Side-chain edits in a nanobody against a PIN domain nuclease

The target is a PIN domain nuclease from Bacteroidota.

Target sequence: MGSKILIDTNVAIGYIGNCLSIQSMSKMDNLLDAQYHLSVINKIELLGYPNLEKVEEIKFNLFVNHSIMHQIDNKTIEKTIDIRKKHRIKLPDAILAATCLVNGLDILTLNTKDFKNIKGLKVIQPDSI

Starting nanobody (VHH), numbered sequentially along the chain: QVQLVESGGGLVQAGGSLRLSCAASGFISRINAEGWYRQAPGKEREFVAAIDWRSDTTYYADSVKGRFTISRDNAKNTVYLQMNSLKPEDTAVYYCAVIQLLPRSPSNDYVYWGQGTQVTVSS

The predicted pose of the binder on its target:
Amino acid sequence: MGSKILIDTNVAIGYIGNCLSIQSMSKMDNLLDAQYHLSVINKIELLGYPNLEKVEEIKFNLFVNHSIMHQIDNKTIEKTIDIRKKHRIKLPDAILAATCLVNGLDILTLNTKDFKNIKGLKVIQPDSI
Amino acid sequence: QVQLVESGGGLVQAGGSLRLSCAASGFISRINAEGWYRQAPGKEREFVAAIDWRSDTTYYADSVKGRFTISRDNAKNTVYLQMNSLKPEDTAVYYCAVIQLLPRSPSNDYVYWGQGTQVTVSS
Repeated sequence: MGSKILIDTNVAIGYIGNCLSIQSMSKMDNLLDAQYHLSVINKIELLGYPNLEKVEEIKFNLFVNHSIMHQIDNKTIEKTIDIRKKHRIKLPDAILAATCLVNGLDILTLNTKDFKNIKGLKVIQPDSI
Repeated sequence: QVQLVESGGGLVQAGGSLRLSCAASGFISRINAEGWYRQAPGKEREFVAAIDWRSDTTYYADSVKGRFTISRDNAKNTVYLQMNSLKPEDTAVYYCAVIQLLPRSPSNDYVYWGQGTQVTVSS
């Protein structure tokens, strides 16, 4: 079963920091062993995180480098604009939502309320995988 | 289950070179970095260098950048640390290490260590 899941930065940080529930950690292990997706926004957020110890920096890079990375192409830009016209949503989140819609992905996030009511977007919490 | 065997340590004069090797066995991980830490007497272990399994992305401590080069031989499952322009402050026990993202350890220890190899740089 191929995963069509884009992982939000807060889930990635929670996983790497071992801060998710035991059930969520186990489900994430299986997901990450298969296939997972990121946006360049997630790459920027993870790798631009300040004051990382070297081991944490390496783990963040491992997480990014193993992913299927999505660029912000013209289709994503246009979709982001559309989302921003219709929803009160922060720009990074709008780009993630647009990336998911354009590429047929579900979003995995700890903060589902930021993505609720975006037409066509399936929002998943780690415990619900 | 991860087994790390270091080799290549020894005594060398300042300005000289050494090449450390780390052969890894006993595990399969899809996501890891392999590399080196070192510990001088009376000091904490410090990061030296690492190389990402898949991307060949390399990481270096500032103190060794430009002097040390990490590389990997996938056929031998071996990581090398070429140490050039050695200084007395490089004297330490050098440990091979594996940083795994997956699978996770029950103890949450994502860094595995070898036995260490002594590097002594005389002035």

All structures and binding outcomes here come from prediction, and none from measurement.

The first round puts phenylalanine in place of Leu101, in the binder's CDR3, and the modelled interaction gets weaker. Leucine lies against the target's Tyr15, Leu62 and Phe63. The ring keeps both aromatic partners but trades Leu62 for Leu32, while binder Val111 loses target Val55. Both side chains are hydrophobic, so size or shape is the likely problem. The starting design remains the parent, meaning the best design so far, on which each new edit is made.

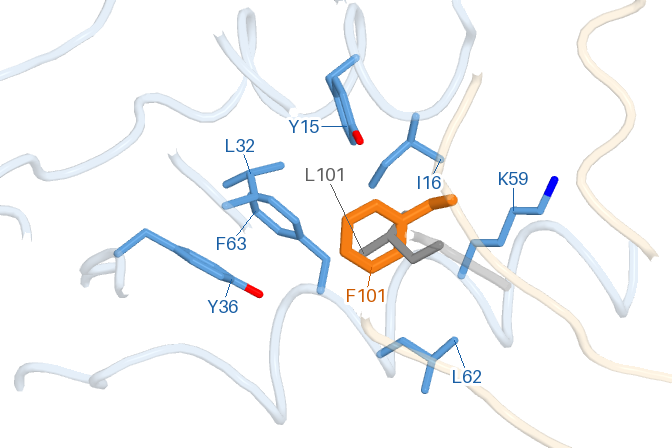
Phenylalanine (new, orange) in place of Leu101 (old, gray), with target residues including Tyr15, Leu32, Leu62 and Phe63 in blue. Each close-up shows one of several predicted models, with close polar atoms joined by dashes; a bond that most other predictions lack is treated as absent in the text.

Next comes glutamate in place of Asp52, in CDR2, which leaves the modelled interaction about the same. The longer acid keeps aspartate's contact with target Leu62 and adds a hydrogen bond to Asn65. Losses elsewhere may offset this gain: binder Ile99 comes off target Lys59, for example, and binder Val111 off target Val55. The edit is not kept.

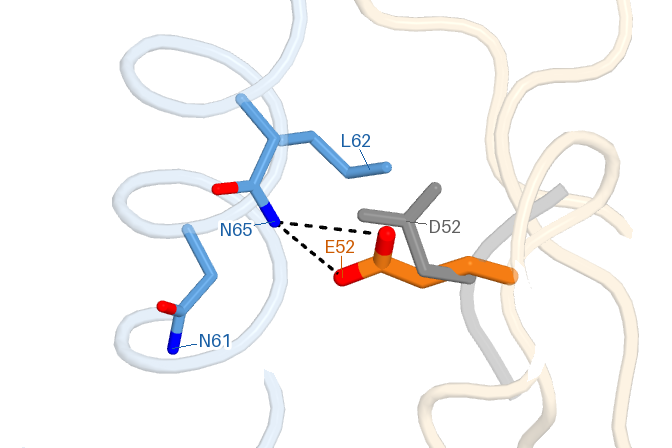
Glutamate in place of Asp52, with target Asn61, Leu62 and Asn65.

Methionine in place of the same Asp52 is strongly disfavored by the calculation. A hydrophobic side chain might seem a natural partner for target Leu62, yet the binder can no longer be placed reliably, so there are no new contacts to interpret. Since either acid is tolerated, the position may need polarity or negative charge.

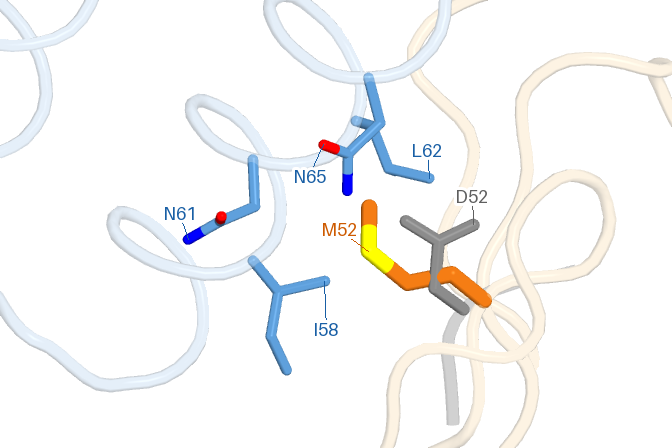
Methionine in place of Asp52, with target Ile58, Asn61, Leu62 and Asn65.

With methionine in place of Arg104, in CDR3, the modelled interaction hardly changes. Arginine rests against the target's Tyr15, Met25 and Asp29, whereas methionine finds no lasting partner. Nearby, binder Leu101 gains target Ile16 and binder Leu102 loses target Asp29. The arginine's contacts appear dispensable, but removing them brings no advantage, and the parent stays.

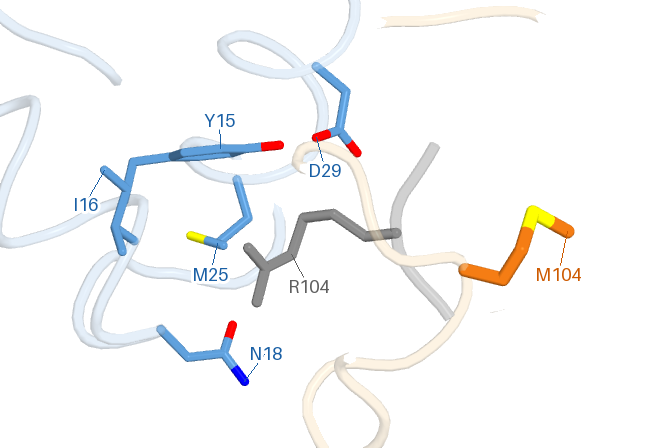
Methionine in place of Arg104, with target Tyr15, Met25 and Asp29.

Glycine in place of Tyr110, also in CDR3, makes the modelled interaction stronger. The tyrosine leans on target Lys59, and glycine has no persistent contact of its own. However, the neighboring binder residue Asp109 now makes a backbone hydrogen bond with that lysine. Removing the ring plausibly gives the loop the room or flexibility to form it, so an edit can help through its neighbors. This design becomes the parent.

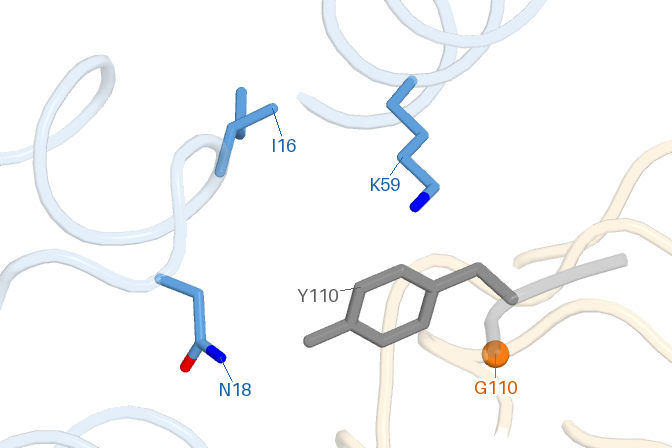
Glycine in place of Tyr110, with target Ile16, Asn18 and Lys59.

The following round tries lysine in place of Leu101, and the modelled interaction gets much weaker. In this parent, leucine touches target Tyr15, Lys59, Leu62 and Phe63, with a backbone hydrogen bond to Tyr15. Lysine keeps Leu62 and Phe63 but leaves the others, reaching target Leu32 and hydrogen bonding to its backbone. The binder's CDR1 contacts also rearrange. The new bond probably cannot repay the cost of bringing a charge into hydrophobic surroundings.

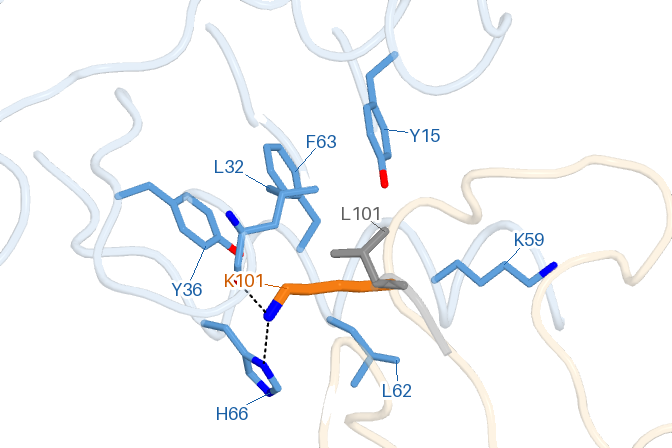
Lysine in place of Leu101, with target Tyr15, Leu32, Lys59, Leu62 and Phe63.

In CDR1, isoleucine in place of Asn32 is neither favored nor disfavored by the calculation. Both side chains only graze target Leu62, so the added hydrophobic surface finds little use. Binder Arg30 loses its hydrogen bond to the backbone of target Asp33 at no evident net cost. The parent keeps asparagine.

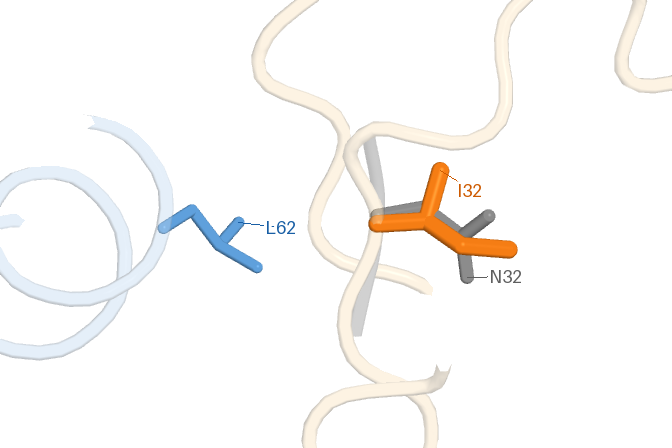
Isoleucine in place of Asn32, with target Leu62.

Aspartate in place of Asn32 weakens the modelled interaction greatly. Where asparagine brushes target Leu62, aspartate settles against target His66. Binder Ile31 loses that histidine, binder Leu102 loses target Leu32, and binder Arg30 again gives up its backbone bond. Since isoleucine is tolerated here and aspartate is close to asparagine in size, the negative charge is the likely cause of the disruption.

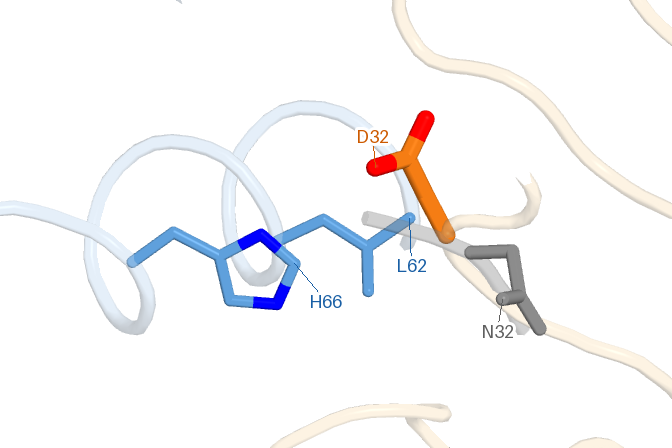
Aspartate in place of Asn32, with target Leu62 and His66.

Back in CDR3, serine in place of Pro103 is strongly favored by the calculation. Proline makes only glancing contact with target Asp29, and serine merely skims Asp29 and Tyr15, so these contacts do not explain so large a gain. One possibility is that releasing proline's constraint on the backbone lets the adjacent binder leucines sit better. Ser103 is carried forward with Gly110 in the new parent.

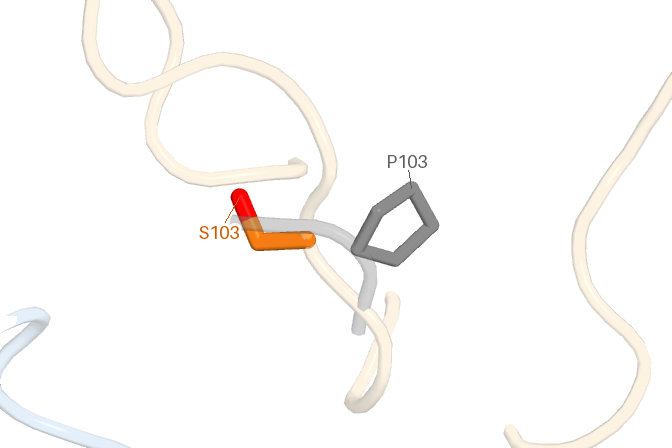
Serine in place of Pro103, with the old binder laid onto the new pose and no target residue near enough to draw.

When glutamate goes in place of Leu101, the modelled interaction becomes far weaker. The parent's leucine now nestles among target Tyr15, Ile16, Lys59, Leu62 and Phe63. With glutamate, the prediction yields no trustworthy arrangement of the complex. A reasonable inference is that this largely nonpolar site cannot compensate a carboxylate for the water it must shed, even with a lysine nearby.

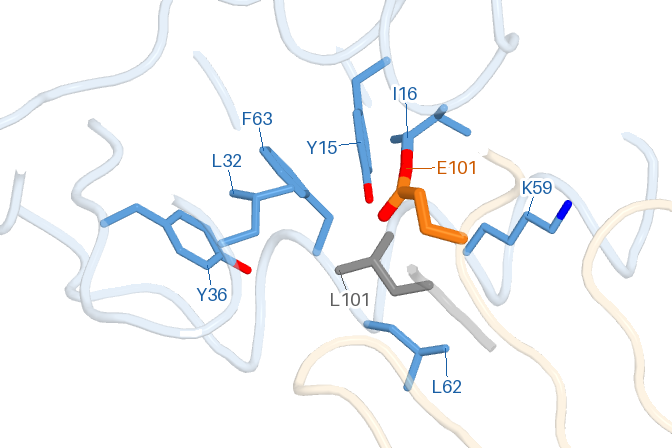
Glutamate in place of Leu101, with target Tyr15, Ile16, Lys59, Leu62 and Phe63.

One position along CDR3, tyrosine in place of Leu102 is disfavored by the calculation. Leucine contacts target Leu32 and Asp33; tyrosine leaves Leu32 for Asp29 and hydrogen bonds to Asp33. Binder Arg104 takes over the salt bridge to target Asp33 from binder Arg30, and binder Asp109 loses its salt bridge to target Lys59. The new polar contacts seem to be worth less than the hydrophobic contact and charge pairs they displace.

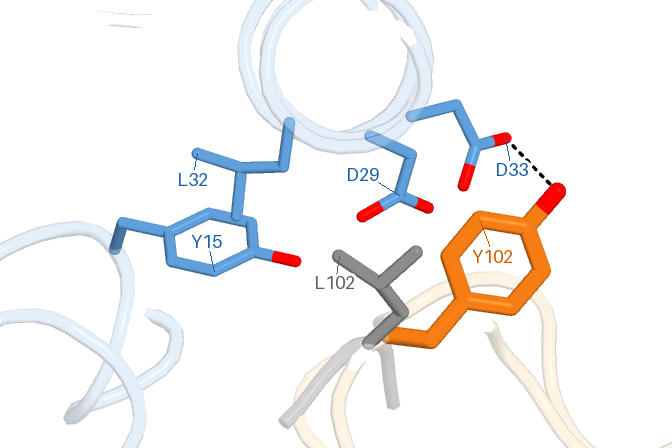
Tyrosine in place of Leu102, with target Tyr15, Asp29, Leu32 and Asp33.

Aspartate in place of Leu101 gives a much weaker modelled interaction. Leucine's hydrophobic contacts disappear, and although aspartate makes a backbone hydrogen bond with target Lys59, it lies near the like charge of target Asp29. The binder shifts, and its Ile31 comes away from target Leu62 and His66. Lost packing and charge repulsion probably both contribute.

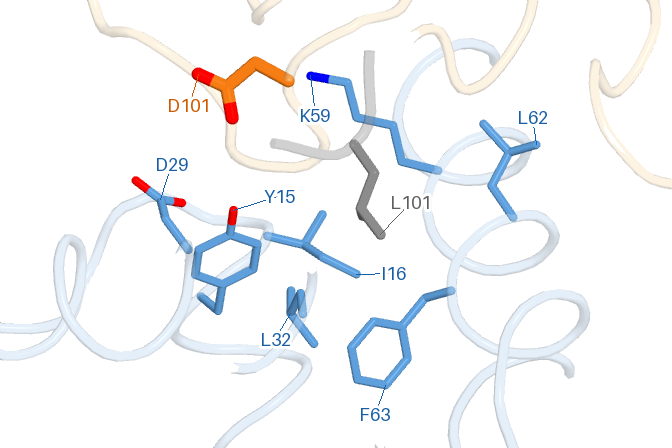
Aspartate in place of Leu101, with target Tyr15, Asp29, Lys59, Leu62 and Phe63.

The next round has serine in place of Arg104, and the modelled interaction holds about level. In this parent the arginine forms a salt bridge with target Asp29. Serine has no stable contact, though binder Ser103 gains a backbone hydrogen bond with target Tyr15. As with methionine, losing the arginine costs little, perhaps because water competes well for such charges. The parent is unchanged.

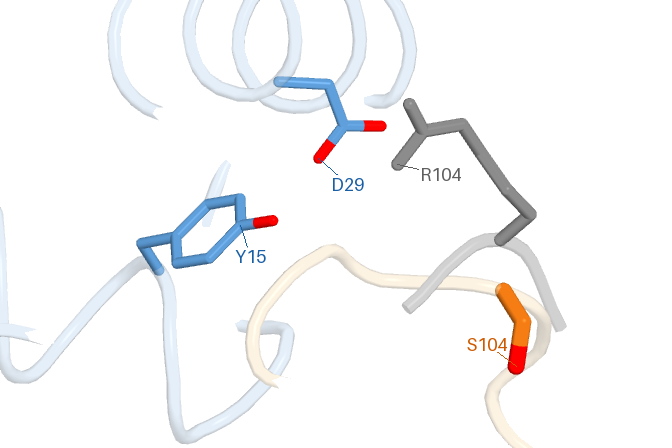
Serine in place of Arg104, with target Tyr15 and Asp29.

Alanine in place of Leu101 is heavily disfavored by the calculation. Of leucine's target partners, the methyl group reaches only Leu62. Binder Leu102 picks up target Tyr15 but loses Asp33, and binder Ile99 loses target Val55. No charge is introduced here, which suggests that the site needs to be filled as well as kept nonpolar.

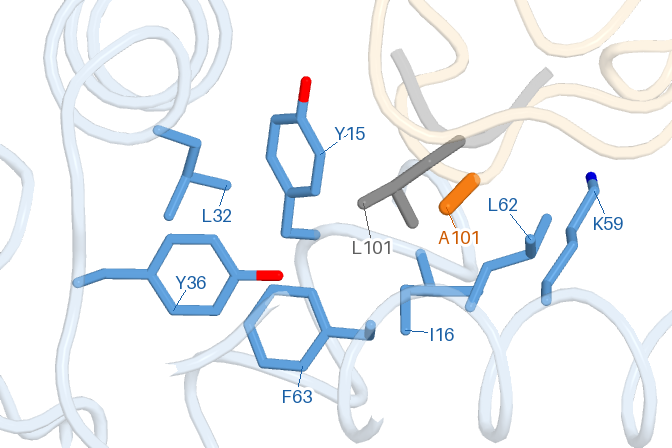
Alanine in place of Leu101, with target Tyr15, Ile16, Lys59, Leu62 and Phe63.

With isoleucine in place of Leu101, the modelled interaction weakens sharply. This isomer retains target Ile16, Leu62 and Phe63 but misses Tyr15 and Lys59, and binder Ile99 again loses target Val55. Volume and hydrophobicity are nearly unchanged, so shape is the likely explanation. Isoleucine branches at the beta carbon, next to the backbone, while leucine branches one carbon farther out.

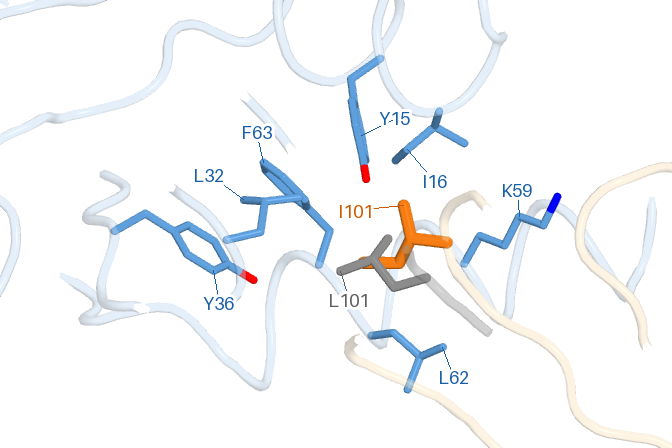
Isoleucine in place of Leu101, with target Tyr15, Ile16, Lys59, Leu62 and Phe63.

Serine in place of Arg30, in CDR1, makes the modelled interaction weaker. Arginine holds target Asp33 by a salt bridge and a hydrogen bond to its backbone, and the short serine maintains no contact. Binder Arg104 also loses its salt bridge to target Asp29. New hydrogen bonds from binder Ser103 to target Tyr15 and Asp29 apparently fail to compensate, so Arg30 seems to matter more to the binder than Arg104 does.

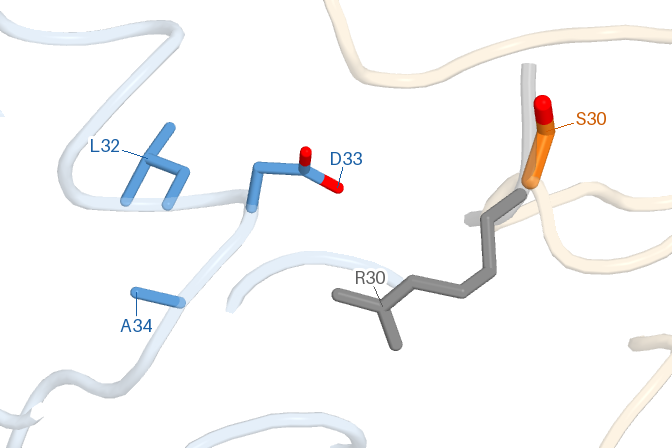
Serine in place of Arg30, with target Leu32, Asp33 and Ala34.

Valine in place of Leu101 is disfavored by the calculation by a wide margin. It keeps target Tyr15, Lys59 and Leu62 but falls short of Ile16 and Phe63. Binder Arg30 loses its salt bridge, and binder Ile99 parts from target Val55. Being both shorter than leucine and beta-branched, valine probably combines the drawbacks of alanine and isoleucine.

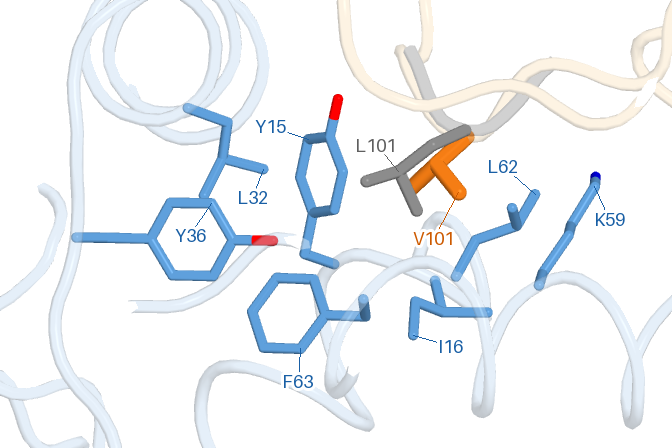
Valine in place of Leu101, with target Tyr15, Ile16, Lys59, Leu62 and Phe63.

Near the beginning of CDR3, alanine in place of Ile99 leaves the modelled interaction far weaker. Isoleucine spans Val55, Ile58 and Lys59 on a target helix, whereas alanine only brushes Leu62. This part of the helix appears to need a hydrophobic side chain large enough to cover it, and the parent retains isoleucine.

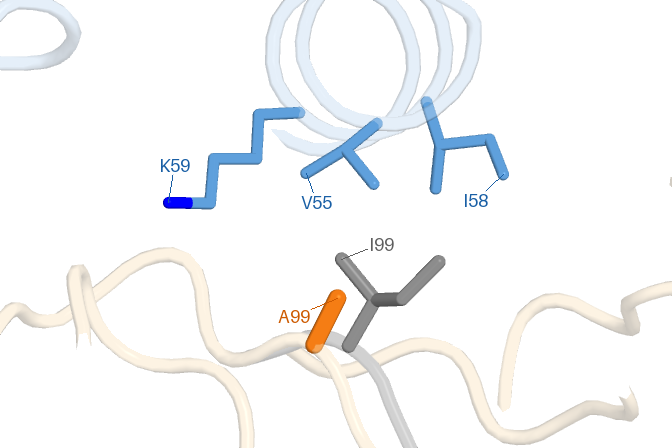
Alanine in place of Ile99, with target Val55, Ile58 and Lys59.

The best design overall carries glycine in place of Tyr110 and serine in place of Pro103. Its modelled interaction is much stronger than that of the starting design, and its interface is predicted with confidence.

Final sequence: QVQLVESGGGLVQAGGSLRLSCAASGFISRINAEGWYRQAPGKEREFVAAIDWRSDTTYYADSVKGRFTISRDNAKNTVYLQMNSLKPEDTAVYYCAVIQLLSRSPSNDGVYWGQGTQVTVSS

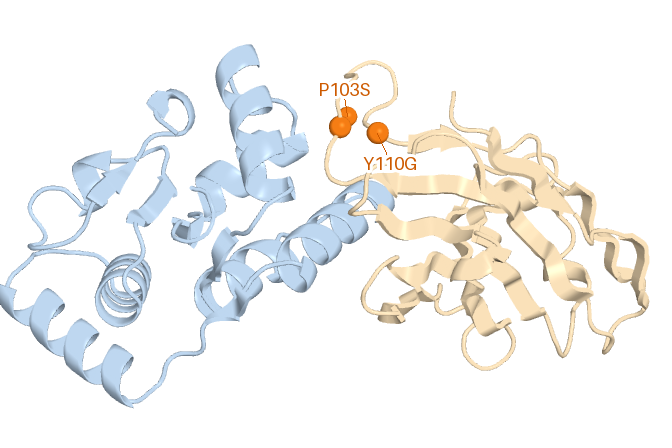
The whole final complex, with the target pale blue, the binder pale orange and the edited positions Ser103 and Gly110 as orange spheres.

Against this target, the predictions favor a closely fitted hydrophobic center. Binder position 101 calls for leucine, which meets target Tyr15, Ile16, Lys59, Leu62 and Phe63. Phenylalanine does worse there, and the charged, smaller and beta-branched replacements do far worse. Binder Ile99 supplies nonpolar bulk over target Val55 and Ile58, and binder Leu102 is preferred to tyrosine beside target Leu32. The binder's Ile31, Ala33, Phe47, Arg54, Tyr59 and Val111 also contact the target's helical stretch from Lys54 to His66, but their preferences are untested.

Around that center, the favored design pairs binder Arg30 with target Asp33 and binder Asp109 with target Lys59, while binder Arg104 can become methionine or serine with little predicted effect. Binder position 52 accepts either acid but not methionine, and position 32 accepts asparagine or isoleucine but not aspartate. In CDR3, the predictions favor serine at 103 and glycine at 110, small residues that scarcely meet the target themselves and may leave their neighbors freer to engage it.